# Fitting a nanobody to a protease inhibitor I42 family protein

How does a binder cover a surface where aromatic rings and prolines lie among charged side chains? Burying nonpolar groups is generally favorable, but stripping water from a charge is costly unless it finds a partner. This site on a protease inhibitor I42 family protein poses that problem to a nanobody.

The target sequence is: MRRFLCCCIAAFGLSPNCWADKVLTQLEHQKTVVLKPKESLTVKLPTNPSTGYLWFLESSDTQADTLQLTQDWKFIPRDKNQRQPIGDTTWRFTAKQAGEVTLRFIYRKPWQGPEIEPLDIREYRLVVSEQG

The starting nanobody is: EVQLVESGGGLVQPGGSLTLSCAASGSSISNYIAAWYRQAPGKKRELVAGIFPSGIIFYMDSVKGRFTISRDNAKNSVYLQMNSLRAEDTAVYYCAAVNKRNLRDLYWGQGTLVTVSS

Co-folded model of the target and the binder:
């Protein structure tokens, strides 16, 4: 009796299912990520705005039919009580049509001219494929 | 697409205070990271303070506790309250609207000079 209930209870006691967005951080640089249509993706990149450096999504939205930007650029502090917030710059996307998109993010001071290399670059290859 | 005009600069003694204003037109400033930058003679332009569209504020370490950034959406304006001014705060101060998409949509004012005489 308890063995069967423990199995059911253990199943109910598990962490939430995989309904959360796929999350890309700096660790997934140059990796390929597969998405199904209507699946959501969050990119989170660590940012300290007080240094003057910000993350920008480079103009690579030519694949808008494949991947829709659903939340543009948003900074989320890790500690809401800090007067000098450190946190993550985030973007959210929703997969639409099958295809491939390369997302490229650059970390730079906004006032520096284009001749100055970004301090950091993160690229992700996204493949949207229909269920097979 | 957004135009920015700074005002409020001037000559002040060490320990004094000034309020800089940045009036935006053409677009709502709350759609951008609104920021103050400064450039001292012979130095690179550097961040002073910023305010995200969400209202989250950030400061350069050297001005934290002395300067306060604020935004008034009804007046489409951004302010920098500068207290306890020092000679090293002497610079041209620029208001900026930083676009999330790319650097070509970075908008600057003409600047306002702050001189702290010692």

All structures and binding effects described here are computed predictions, not laboratory measurements. Residues are numbered sequentially along each chain, without an antibody numbering scheme. Each variant is made from the current lead, the best design up to that point, and compared with it.

## The CDR1 and CDR2 side

What happens when I33R puts a charged side chain in the binder's CDR1?

The replacement is predicted to be harmful. Binder I33 rests against target W73, whereas the arginine variant cannot be placed reliably on the target. A long, charged side chain plausibly suits this nonpolar spot less well than compact isoleucine, and the lead keeps I33.

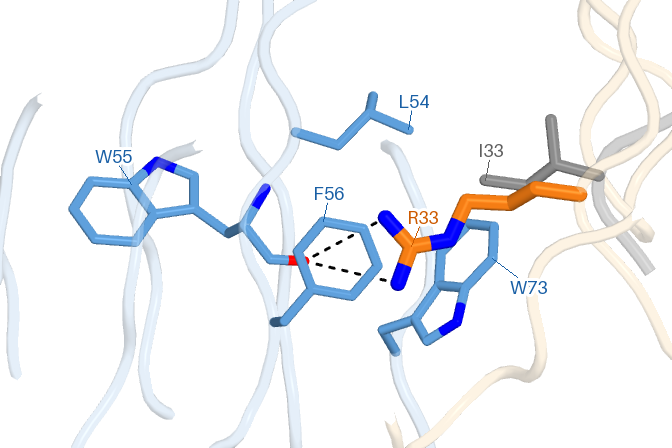
I33R is shown near target L54, W55, F56 and W73, with the old side chain in gray, the new one in orange and target residues in blue. Only one of the repeated predictions is pictured each time, with dashes for its possible hydrogen bonds; the text goes by what most predictions agree on, which may be fewer bonds.

What does adding a hydroxyl do in CDR2, through F58Y?

It is predicted to be harmful. The binder's F58 ring lies against target P49, but with tyrosine the arrangement of the complex becomes uncertain. The hydroxyl may be crowded, or buried without a hydrogen-bonding partner. Phenylalanine stays.

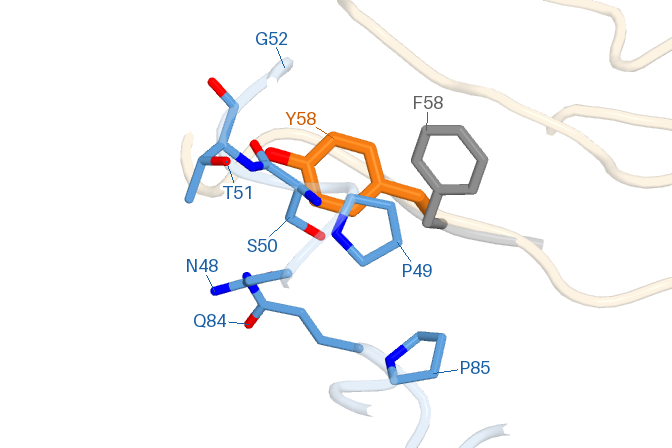
F58Y is laid onto the earlier design's pose, beside target residues including P49, S50, Q84 and P85.

How does the smaller, more polar side chain of L106T fare in CDR3?

This change is predicted to be harmless, though it brings no gain. Binder L106 sits against target P110, which threonine only grazes. That particular contact seems to contribute little, and the lead is unchanged.

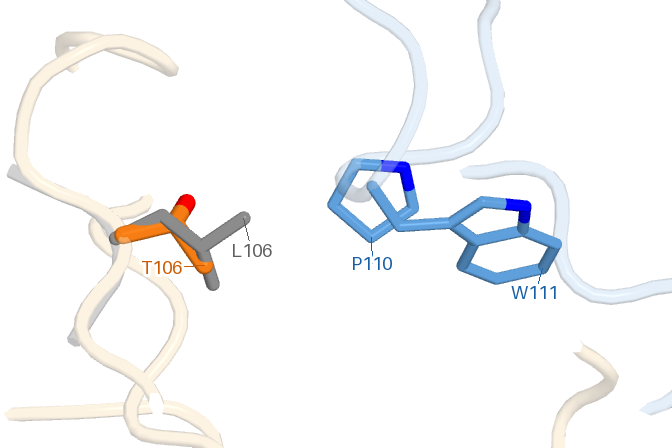
L106T is shown with target P110 and W111.

Does it matter if N99M exchanges a CDR3 amide for a thioether?

Predicted binding stays about the same. At binder position 99, asparagine and methionine alike only brush target F56, so the added nonpolar surface apparently finds little to cover. N99 is retained.

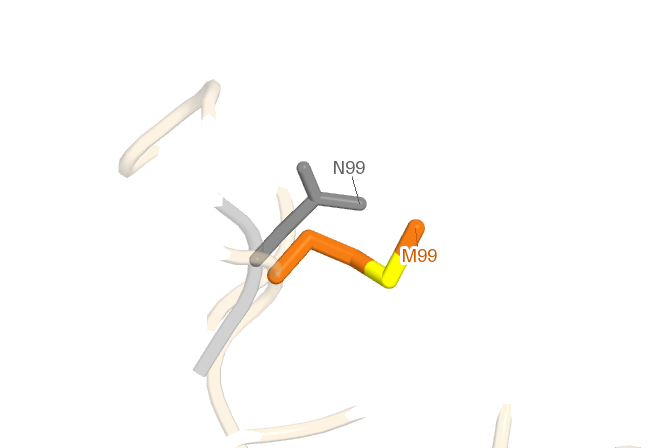
N99M is shown with no target residue close enough to draw.

What follows when F52L removes an aromatic ring from CDR2?

The replacement is predicted to be harmless. Binder F52 meets target P49, W73 and F75, and leucine keeps W73 and F75. Elsewhere, binder F58 gains contact with target S50, and binder L103 with target I106. A smaller hydrophobe seems sufficient, perhaps aided by these adjustments, but it does not displace the lead.

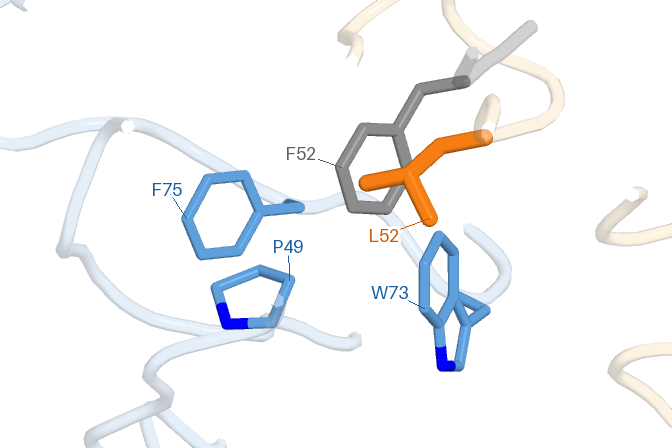
F52L is shown with target P49, W73 and F75.

What is the effect of placing a hydrophobe in CDR3 with N102L?

It makes little predicted difference. Binder N102 has no consistent partner, and leucine merely skims target S59. Binder I56 also picks up target P85, without an overall benefit. Position 102 appears peripheral, so the lead keeps asparagine.

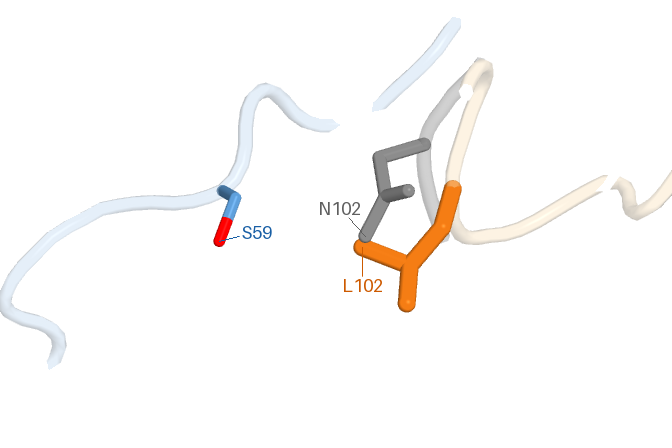
N102L is shown with target S59.

How does an aliphatic side chain compare with the ring in F58L?

Leucine is predicted to be very harmful. Where binder F58 lies against target P49, the variant yields no dependable bound structure. Aromatic faces often pair well with proline rings, and together with the tyrosine result this suggests a preference for an unsubstituted phenyl ring. F58 remains.

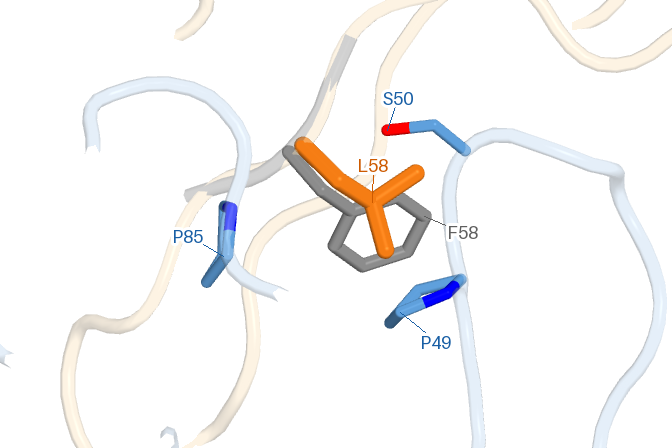
F58L is laid onto the earlier design's pose, with target P49, S50 and P85.

What happens when I33W brings a large ring to CDR1?

The prediction is that it is harmful. Binder I33 contacts target W73, but the tryptophan variant has no trustworthy placement from which to read contacts. Since both arginine and tryptophan do worse, shape may matter here as well as polarity. I33 stays.

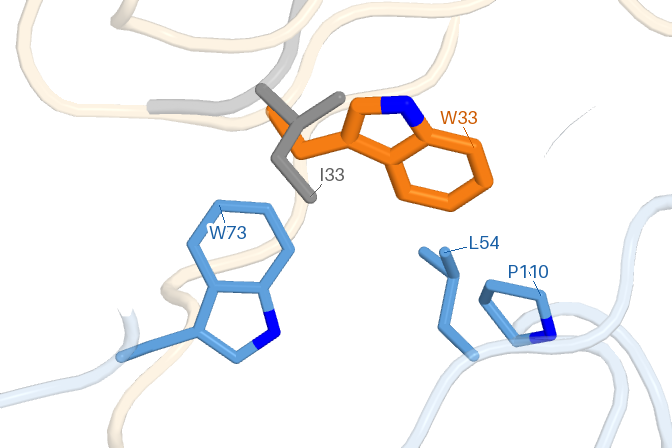
I33W is shown with target L54, W73 and P110.

## CDR3, CDR2 and the target's strands

What does L103W do in CDR3?

It is predicted to be very helpful, and this variant becomes the current lead. Binder L103 contacts target F56, R108 and P110. Tryptophan keeps F56 and R108, gives up P110, and reaches target I106 and P114. Its broad indole probably covers this patch of strand and loop more fully. An aromatic face can also interact favorably with arginine, although contact alone does not establish that geometry.

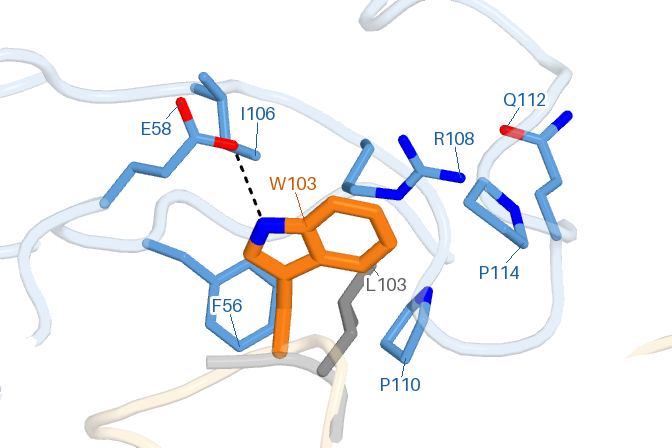
L103W is shown among target residues including F56, I106, R108, P110 and P114.

With W103 in the binder, how does F52Y fare?

The added hydroxyl is predicted to be harmful. In this lead, binder F52 touches target P49, L54, W73 and F75, and tyrosine keeps all but L54. That lost contact need not be the cause, since the cost may lie in fitting a polar group into a nonpolar cluster. The lead retains F52.

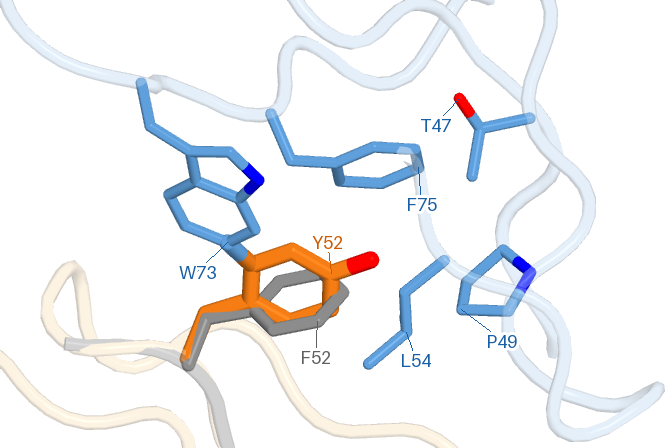
F52Y is shown with target T47, P49, L54, W73 and F75.

What comes of making CDR2 more polar with I57T?

This replacement is predicted to be helpful, and it joins W103 in the current lead. Binder I57 lightly touches target R83 and P85, while threonine only grazes P85. These marginal contacts do not explain the gain. Threonine may preserve a beta-branched shape while exposing less nonpolar surface to water.

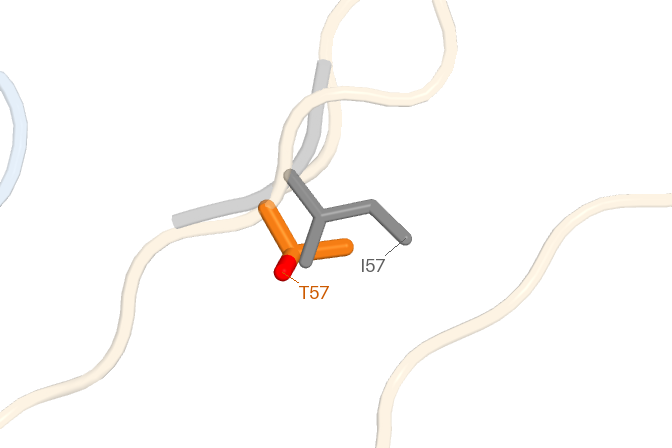
I57T is shown with no target residue near enough to draw.

What happens when K100E reverses a charge in CDR3?

The reversal is predicted to be harmful. Both lysine and glutamate at binder position 100 lie against target W73, so the contacts alone give no reason. One possibility is that a carboxylate is unwelcome beside that ring and its acidic neighbor, target D72. The variant is set aside.

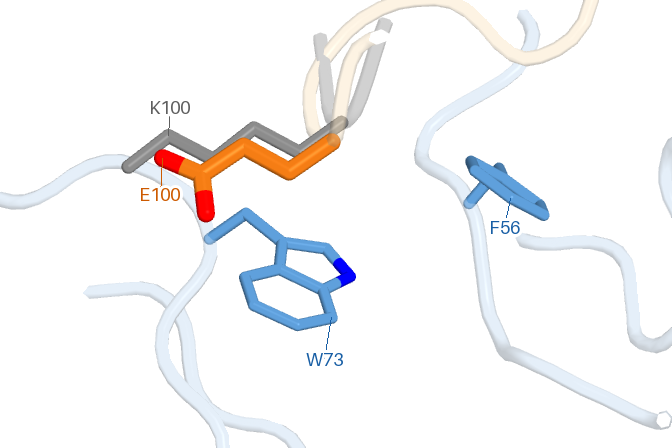
K100E is shown with target F56 and W73.

How does the binder respond when I56A shortens a CDR2 side chain to a methyl group?

Alanine is predicted to be very harmful. Binder I56 nestles against target F75 and P77, whereas alanine scarcely reaches F75 and loses P77. The likely cost is lost nonpolar packing over this strand, and I56 is kept.

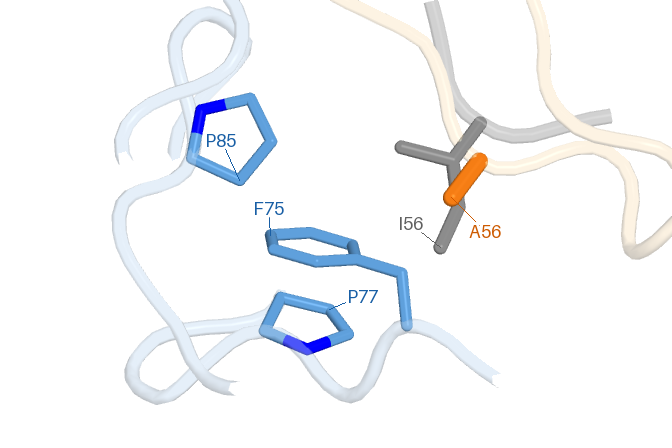
I56A is shown with target F75, P77 and P85.

What does F52L do now that the binder carries T57 and W103?

It is again predicted to be harmless. Leucine holds target W73 and F75 while releasing P49 and L54, and binder I33 gains contact with target W111. Losing L54 is therefore tolerable, which points toward the hydroxyl as tyrosine's difficulty. With no advantage to leucine, F52 stays.

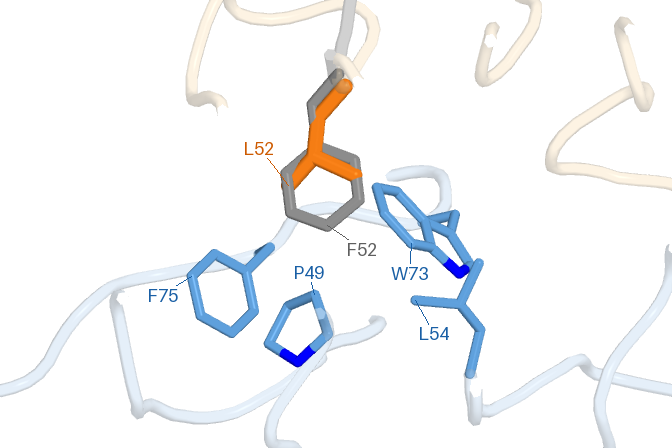
F52L is shown with target P49, L54, W73 and F75.

## Along CDR3 and CDR1

What is the effect of introducing a positive charge with N99R?

It is predicted to be very harmful. Like binder N99, arginine makes only glancing contact with target F56, leaving the large penalty unexplained. Because methionine is tolerated, the charge or bulky tip of arginine may disturb CDR3 itself. The lead keeps N99.

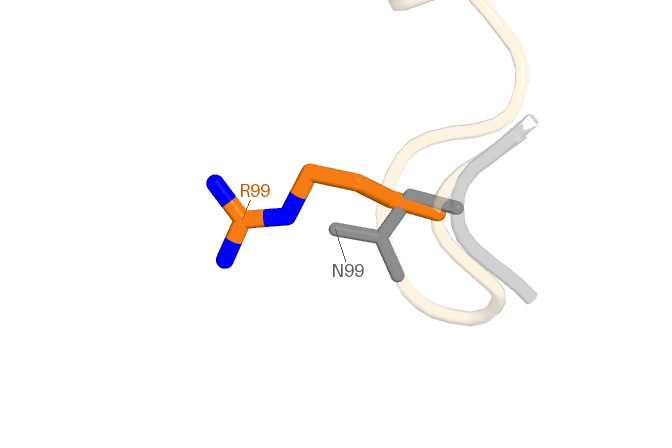
N99R is shown with no target residue within drawing range.

How does trading a charge for a ring work out in R104Y?

The trade is predicted to be very harmful. Binder R104 hardly meets target P114, and tyrosine settles against it, but binder I33 loses its contact with target L54. A local gain may thus come with a less favorable fit elsewhere, though the cause is uncertain. R104 is retained.

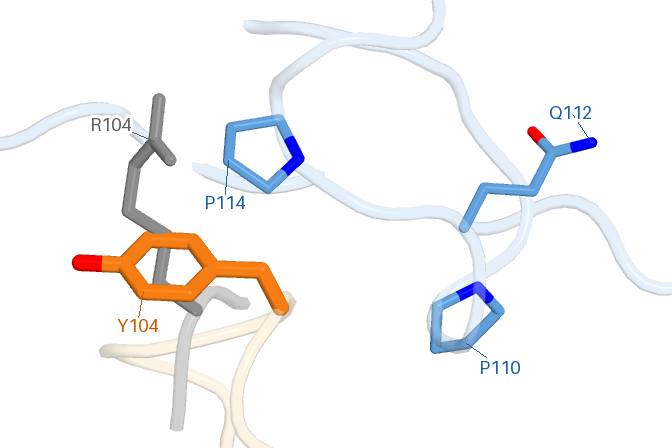
R104Y is shown with target P110, Q112 and P114.

Does moving a methyl branch matter in I33L?

The change is predicted to be harmful. Both isomers at binder position 33 contact target L54 and W73, so their partners do not account for the difference. Along with the arginine and tryptophan variants, this suggests that isoleucine's beta-branched shape suits the position, and it stays.

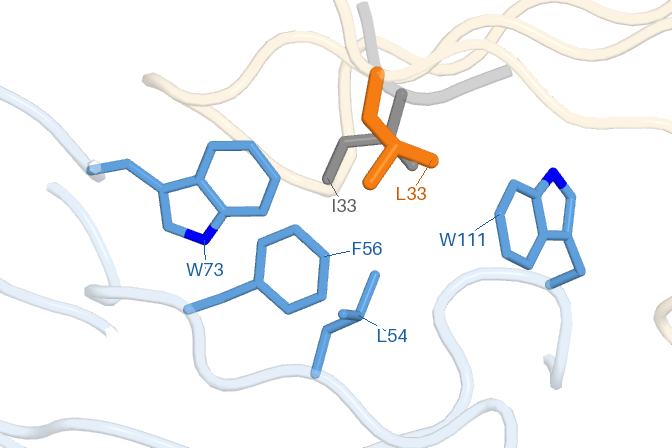
I33L is shown with target L54, F56, W73 and W111.

What happens when K100P puts a proline into CDR3?

Proline is predicted to be helpful, and the variant becomes the current lead. It rests on target W73, as lysine does. The gain comes even though binder I33 loses contact with target L54 and binder R101 loses its salt bridge to target D72. Proline may stiffen the loop while presenting a nonpolar ring to the indole. A positive charge is evidently not required here, so glutamate's penalty more likely reflects its own chemistry.

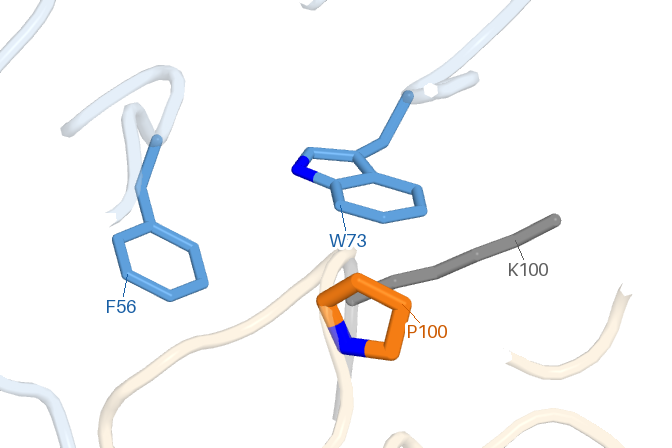
K100P is shown with target F56 and W73.

## The whole interface

The best design overall carries I57T/K100P/L103W and is predicted to bind far better than the starting nanobody, with a confidently modelled interface.

Its sequence is: EVQLVESGGGLVQPGGSLTLSCAASGSSISNYIAAWYRQAPGKKRELVAGIFPSGITFYMDSVKGRFTISRDNAKNSVYLQMNSLRAEDTAVYYCAAVNPRNWRDLYWGQGTLVTVSS

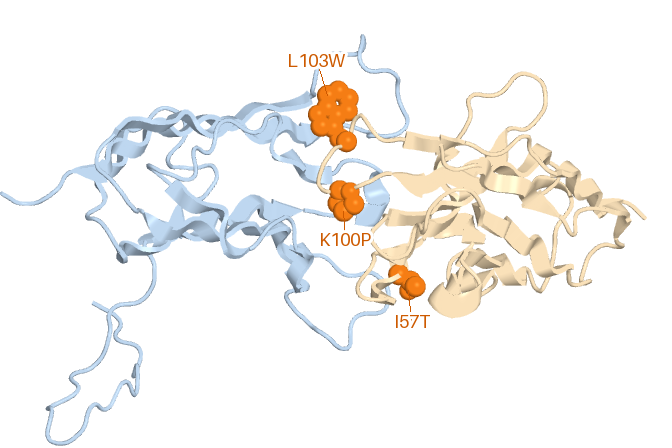
The final complex is shown with the target in pale blue, the binder in pale orange and the I57T/K100P/L103W side chains as orange spheres.

The predictions favor a binder that covers this target's rings with closely fitted nonpolar side chains. In CDR3, that means tryptophan at 103 against target F56, I106, R108 and P114, and proline at 100 against target W73, which also receives isoleucine at 33 from CDR1. In CDR2, they favor isoleucine at 56 over target F75, P77 and P85, phenylalanine at 58 on target P49, and threonine at the marginal position 57. Position 52 accepts either phenylalanine or leucine. Binder A35, Y37, L106 and W108 surround target W111 in the final model, although no variant directly tests that cluster in this design.

The predictions argue against hydroxyl-bearing rings at binder positions 52 and 58, leucine at 58, alanine at 56, glutamate at 100, and enlarging or rebranching I33. They also strongly disfavor arginine at 99 and tyrosine at 104, so a position that scarcely touches the target is not necessarily free to change.